Editing an antibody against the copper chaperone CopZ

The target was CopZ, a small bacterial protein that ferries copper inside the cell. The binder was an antibody Fv, made of heavy and light variable domains.

Target sequence: MADKREILNVGGMSCEMCAKSVARALKTLDGVHHVKVELDDDLVEVDYDESKVELAALKKAVEEAGYDIV

Starting design: VH: QVQLQESGPGLVKPSETLSLTCTVSGGSIDISKKIWGWIRQPPGKGLEWIGSIGRGAITTYNPSLKSRVTISVDTSKNQFSLKMNSMTAADTAVYYCARIRRTYIMDEGPRLTRSFAYWGQGTLVTVSS VL: QSALTQPPSVSGAPGQRVAISCTGSSANIGAGNSVHWYQQLPRTAPKLLIYGNSFRASGVPDRFSGSQSGTSASLVITGLQPEDEADYFCQSFDDSLNAEVFGTGTKVTVL

Computed backbone of the complex, before any changes:
Amino acid sequence: MADKREILNVGGMSCEMCAKSVARALKTLDGVHHVKVELDDDLVEVDYDESKVELAALKKAVEEAGYDIV
Amino acid sequence: QVQLQESGPGLVKPSETLSLTCTVSGGSIDISKKIWGWIRQPPGKGLEWIGSIGRGAITTYNPSLKSRVTISVDTSKNQFSLKMNSMTAADTAVYYCARIRRTYIMDEGPRLTRSFAYWGQGTLVTVSS
Amino acid sequence: QSALTQPPSVSGAPGQRVAISCTGSSANIGAGNSVHWYQQLPRTAPKLLIYGNSFRASGVPDRFSGSQSGTSASLVITGLQPEDEADYFCQSFDDSLNAEVFGTGTKVTVL
């Protein structure tokens, strides 16, 4: 099992509900294990199985949830 | 990189008021998002949370200390402060300022955590006549 | 009065495994409040080591791991190094006290 960790800079998250929305969008992707949102620093950390999901899909999910990858 | 530095007197007489300031550098104090706190440690002993200040300048205090503690912020100086009234020998401790970091975790279920992610170096305050 | 109890000390030889318990209650760890761990080297400020029960802070080696079960938590250090000699504190929120609470602290000695 080859887990990977990616840190995304995500703009537009100002509240817990914003963090919930981004985290849920990412967690819905098959292969995502953990999502952590650092609310105070505009960072999203994703632990995932790189054989099931690619970085581009992570970024797309964030953007489709309505937030900018900075 | 955020850095925190405590300043204030190292010696306070019994019954007097302690006044400490924490200067934040390498980043904005920005209490609209960030939370800042004070913790103390008597010599050779453990850590005790004093209180925190965050969004809207809302303060939360350790109930055991609440009656004599005030935390405030001065955003123009990028500082926050601690005042503690009626000091006694039992209040002798190293006083730390810290930044609380909020992390929203989604693994098996959602949870919000608060940890003391960044600490100042601490300042010893001795209460002695 | 501490709501989180830790053993006063643990020791091990270099390369060995040590574990530090943090015993809480239904008002704190048992209420689902996360456990955080801090390392305090001699004459220095505490440093965040583990947050959210099991996530390592930036720059913390893999030999440090945390876990939580029921009303208790554990910090494990594998491959013990001389620089790991420090005091370690757990921390959580206590719903009854409405306060952040720290554990009683554990001194780790490397033999």

The site spanned a helix running through E16 to K27, a strand from H33 to E38, and the acidic turn of L39, D40, D41 and D42. Binder residues carry the prefix H: (heavy) or L: (light), and target residues have none. Numbering is sequential along each chain. Every structure and binding effect here was computed rather than measured. Each mutant was made from, and compared with, the best design so far, called the current lead.

The first mutant was H:T103K, in CDR-H3, where threonine lay against E38 and hydrogen-bonded to it. The thing to know about this edit is that it weakened the predicted interaction. Lysine formed a salt bridge with E38, but neighboring H:R102 lost its backbone hydrogen bond to L39. The longer side chain may have disturbed the loop's fit.

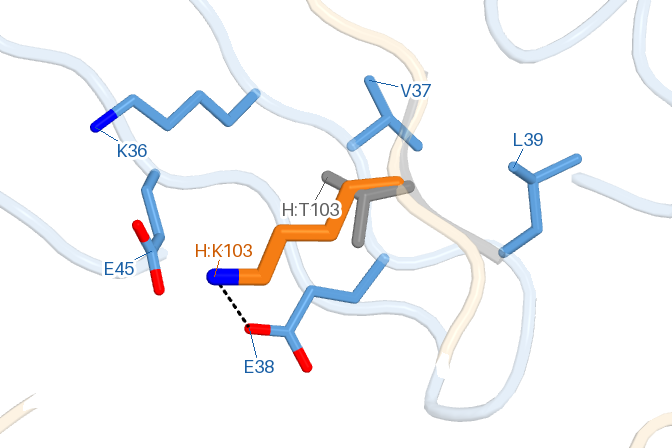
H:T103K near K36, E38 and L39, with the old side chain gray, the new one orange and target residues blue. Here and below, any dashes link polar atoms that lie close in one sampled model; a bond that most other predictions lack is treated as absent in the text.

H:L112W changed a CDR-H3 leucine that rested against E16. It was a large gain for predicted binding and became the current lead. Tryptophan reached A19 and L39 as well as E16, which gained salt bridges from H:R102 and H:R114, although H:R102 drew away from L39. The broad ring probably covered nonpolar surface between helix and turn that leucine could not span.

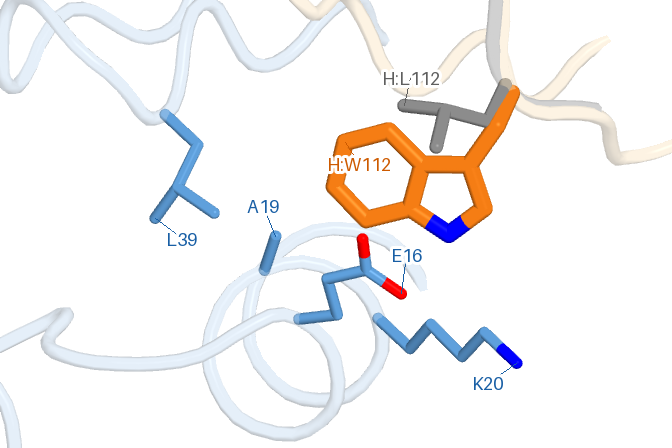
H:L112W with E16, A19, K20 and L39.

H:R101H replaced a CDR-H3 arginine that lay along E38 and formed a salt bridge with it. With this edit, the complex was predicted to form less readily. Histidine hydrogen-bonded to E38 and D41, while H:T103 lost hold of E38. A mostly neutral ring seemed a poor substitute for a positive charge beside these carboxylates.

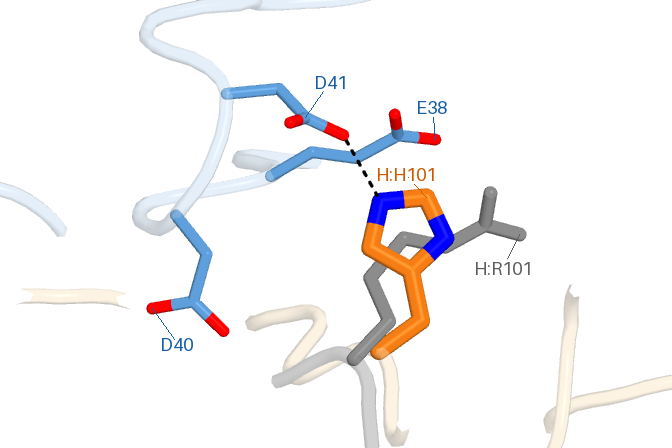
H:R101H with E38, D40 and D41.

H:W112H put a smaller ring in place of the tryptophan covering E16, A19 and L39. It greatly weakened the modelled interaction. No reliable bound arrangement emerged, so its contacts could not be read, but histidine was plausibly too small and polar for this patch.

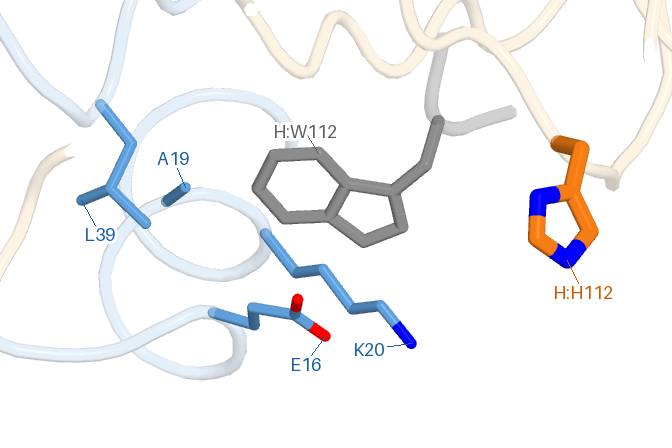
H:W112H laid onto the current lead's pose, with E16, A19, K20 and L39.

H:W112S exchanged the same tryptophan, with its reach across E16, A19 and L39, for serine. This was a large loss for predicted binding. Serine only grazed E16, and the salt bridges from H:R102 and H:R114 to E16 disappeared. Together with leucine and histidine, it suggested that this position needed a large hydrophobic surface.

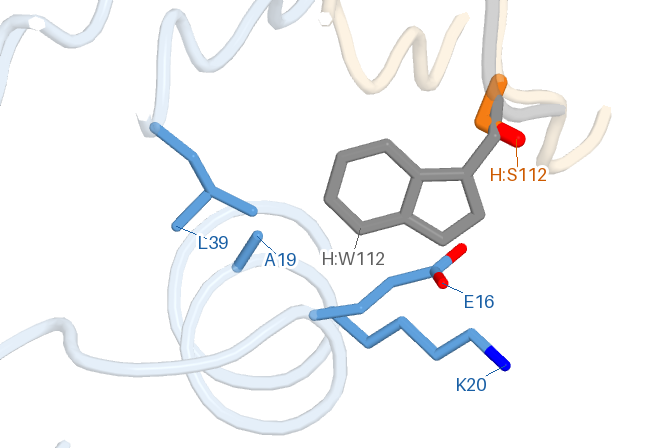
H:W112S with E16, A19, K20 and L39.

H:R99G removed the CDR-H3 side chain that formed a salt bridge with D41. The resulting complex was expected to form less readily. Glycine made no lasting contact with the target, and H:K34 settled against D40 as H:R102 eased off it. The missing charge pair was the likely cost, perhaps along with a looser loop.

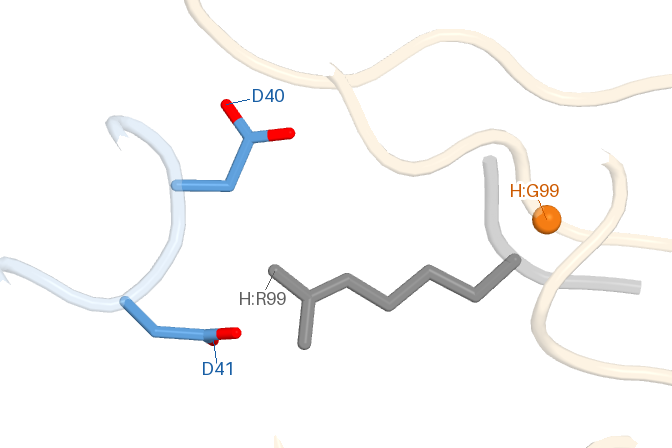
H:R99G with D40 and D41.

H:R102T altered the CDR-H3 arginine that paired with E16 and D40 and also hydrogen-bonded to D40 through its backbone. The edit weakened the computed interaction. Threonine kept only the backbone bond. H:R55 took over the salt bridges, but H:W112 slipped off L39 and H:Y104 off A19, suggesting that charge supplied from elsewhere did not preserve the fit.

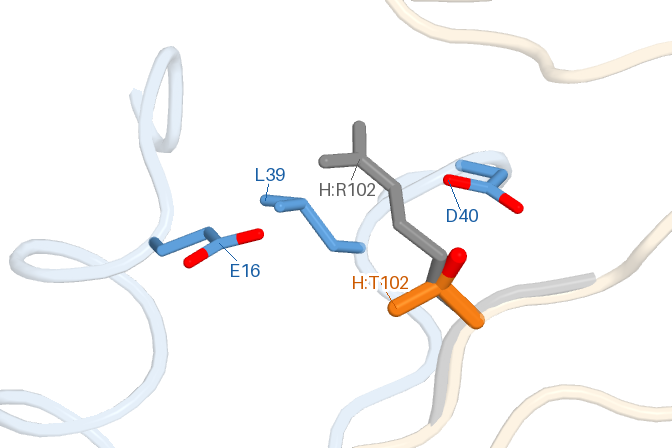
H:R102T with E16, L39 and D40.

H:D107S changed a CDR-H3 aspartate resting against the target's H34. It was about binding-neutral in the prediction and was not kept. Serine touched the same histidine, so the negative charge appeared dispensable. The salt bridge from H:R114 to E16 also vanished at no evident cost.

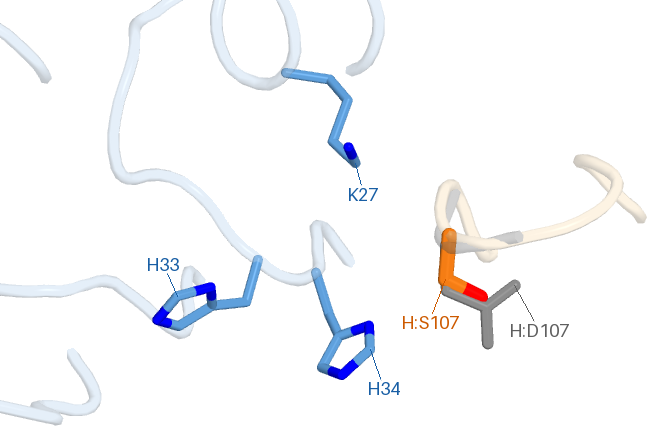
H:D107S with the target's K27, H33 and H34.

H:Y104A cut back the CDR-H3 tyrosine that lay on A19, K20 and A23 while its backbone bonded to that of V37. The complex was predicted to form far less readily. The mutant had no dependable placement on the target. The ring had probably anchored the loop against the helix, which a methyl group could not do.

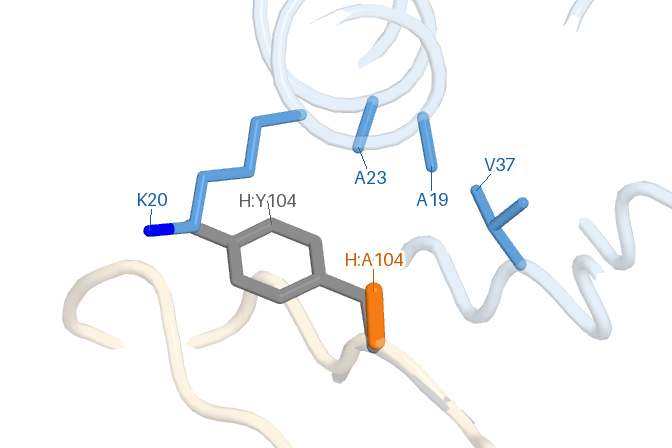
H:Y104A with A19, K20, A23 and V37.

H:K33S shortened a CDR-H1 lysine that formed a salt bridge with D42 and a hydrogen bond to the backbone of M13. This weakened the predicted interaction. Serine merely brushed D40, and presumably lacked both the reach and the charge to engage the acidic turn.

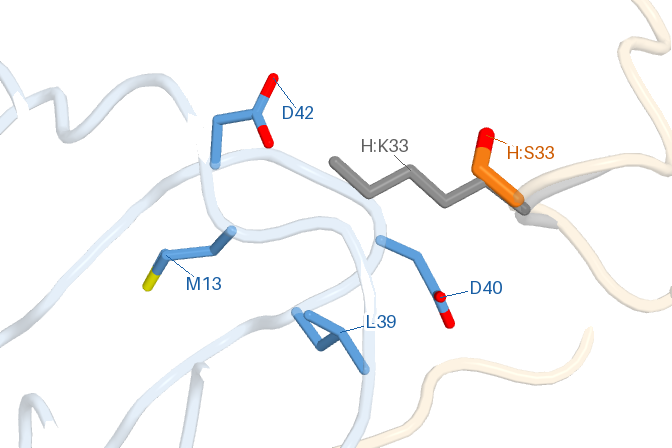
H:K33S with M13, L39, D40 and D42.

H:R101Y returned to the arginine paired with E38. It was a loss for modelled binding. Tyrosine lay against E38 and D41 and hydrogen-bonded to D41, but H:T103 again lost its hydrogen bond to E38. As with histidine, new neutral contacts apparently could not make up for the salt bridge.

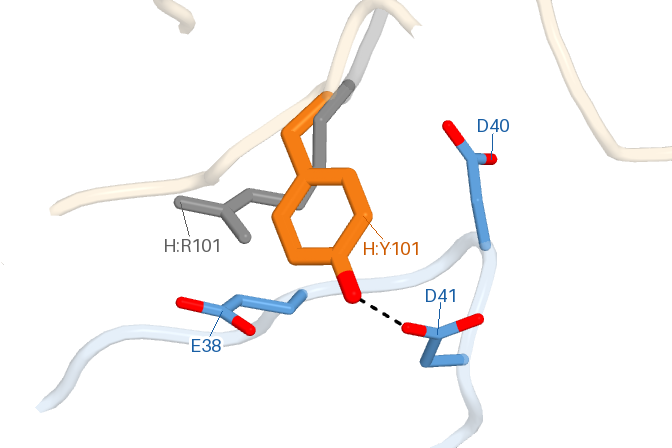
H:R101Y with E38, D40 and D41.

H:D107I placed isoleucine where aspartate touched the target's H34. With this edit, the complex was expected to form far less readily. Isoleucine still touched H34, and H:Y104 lost contact with A19, too little to explain so large an effect. Since serine was tolerated, a branched hydrophobic side chain may have suited the loop's shape or solvent exposure poorly.

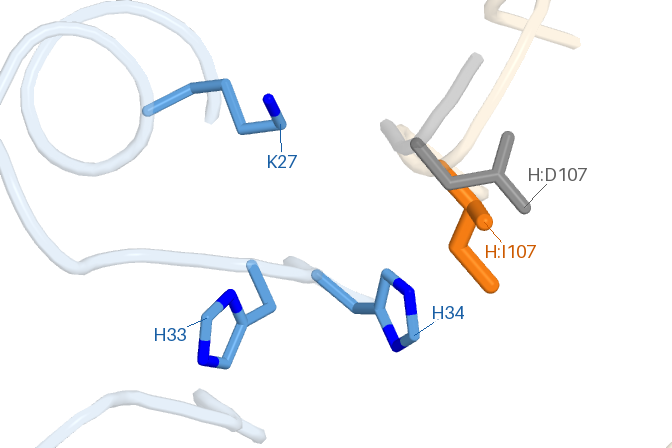
H:D107I with the target's K27, H33 and H34.

H:Y104R swapped the tyrosine on A19, K20 and A23 for arginine. The thing to know here is that the predicted interaction weakened sharply. No trustworthy model of the complex resulted. Size alone was seemingly not enough, and a positive charge would be poorly placed beside small alanines and K20.

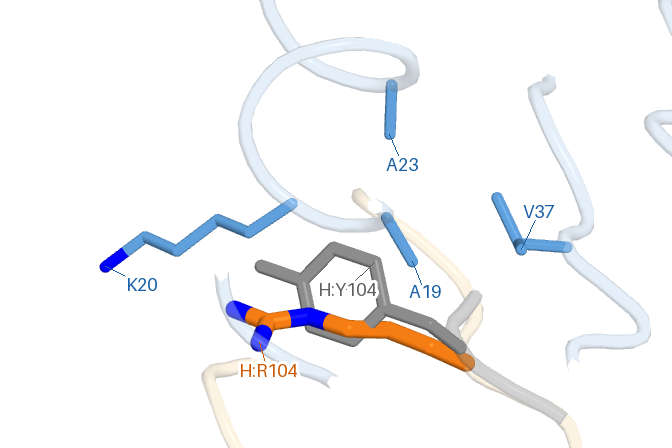
H:Y104R with A19, K20, A23 and V37.

H:M106L changed the CDR-H3 methionine that lay across A23, R24 and K27, with its backbone bonded to that of V35. The edit was roughly neutral for computed binding and was not carried forward. Leucine gave up R24 but kept the rest, which apparently sufficed.

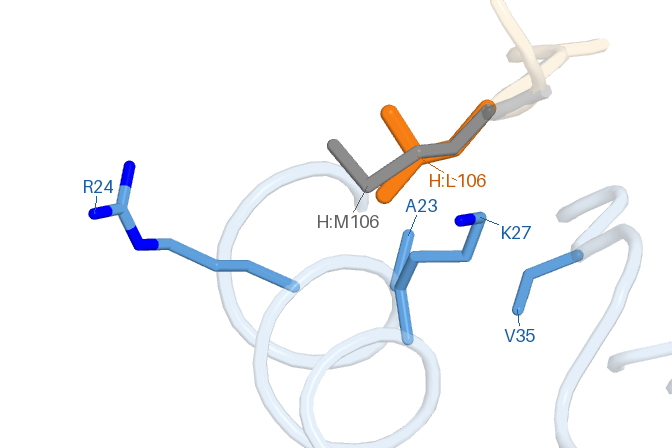
H:M106L with A23, R24, K27 and V35.

H:M106Y put a ring on that same surface of A23, R24 and K27. The complex was predicted to form about as readily, so methionine stayed. Tyrosine preserved the helix contacts and backbone bond and also leaned on V35. The position seemed to accept varied hydrophobic shapes without rewarding extra bulk.

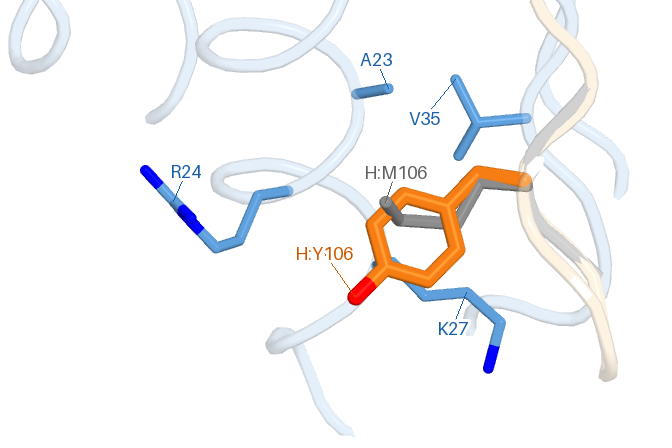
H:M106Y with A23, R24, K27 and V35.

L:F55Y added a hydroxyl to a CDR-L2 phenylalanine resting on K36. It strengthened the predicted interaction and became the current lead. Tyrosine rested on K36 too, and H:R114 lost its salt bridge to E16, so the contacts did not explain the gain. A more polar ring may simply have suited the lysine's surroundings.

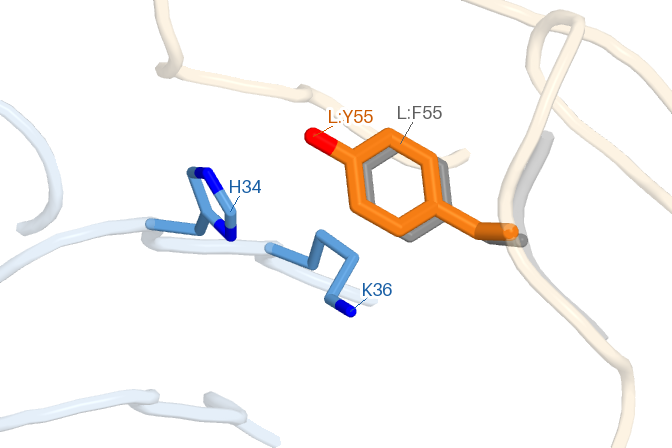
L:F55Y with the target's H34 and K36.

H:G109N gave a side chain to a CDR-H3 glycine that had no regular contact with the target. It was a gain for predicted binding and became the current lead. Asparagine also stayed clear of the target, and H:K33 lost a contact with L39. Neither accounted for the result, though asparagine can adopt glycine-like turn shapes with less flexibility and may have steadied the loop.

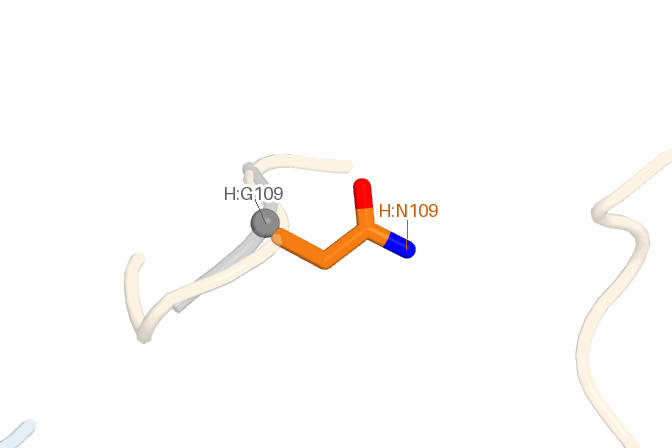
H:G109N, with no target residue close enough to be drawn.

H:Y104K replaced the tyrosine, which in the current lead lay on K20 and A23 and bonded to the backbone of V37. The complex was expected to form far less readily. Lysine retained the backbone bond but lost the helix contacts. Like alanine and arginine, it pointed to the ring's packing as what this position needed.

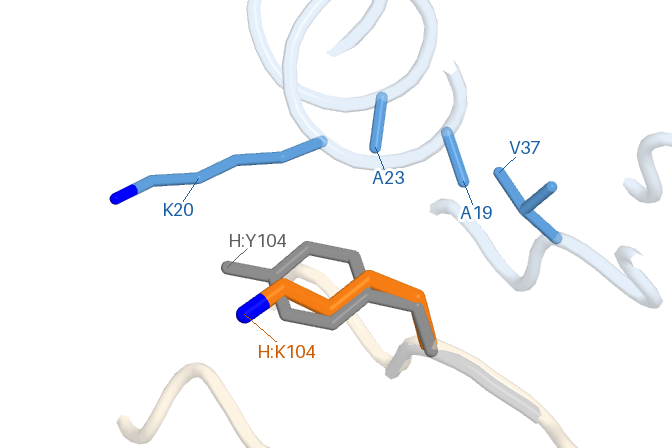
H:Y104K with A19, K20, A23 and V37.

The best design overall carried H:L112W, L:F55Y and H:G109N. Its predicted binding was far better than that of the starting design, and its interface was modelled with confidence.

Final design: VH: QVQLQESGPGLVKPSETLSLTCTVSGGSIDISKKIWGWIRQPPGKGLEWIGSIGRGAITTYNPSLKSRVTISVDTSKNQFSLKMNSMTAADTAVYYCARIRRTYIMDENPRWTRSFAYWGQGTLVTVSS VL: QSALTQPPSVSGAPGQRVAISCTGSSANIGAGNSVHWYQQLPRTAPKLLIYGNSYRASGVPDRFSGSQSGTSASLVITGLQPEDEADYFCQSFDDSLNAEVFGTGTKVTVL

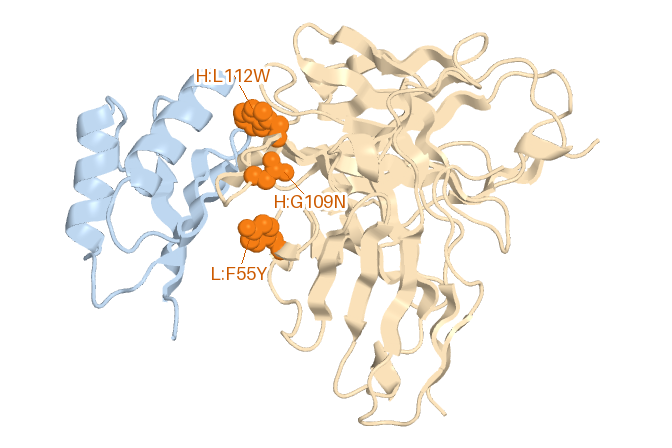
The whole final complex, with the target pale blue, the binder pale orange and side chains that differ from the start as orange spheres.

Against this target, the predictions favored a CDR-H3 whose backbone paired with V35 and V37 and whose large aromatic side chains covered the helix: tyrosine at H:104 on K20 and A23, and tryptophan at H:112 across E16, A19 and L39. They also favored long positive side chains facing the acidic residues, with H:K33 at D42, H:R99 at D41, H:R101 at E38 and H:R102 at E16 and D40. Threonine suited H:103, tyrosine suited L:55 beside K36, and asparagine suited H:109 away from the interface. H:106 accepted methionine, leucine or tyrosine, and H:107 a small polar residue. The changes to avoid were shrinking the aromatic anchors, putting a positive charge at H:104 or H:103, neutralizing the established salt bridges to the acidic turn and E38, and placing isoleucine at H:107.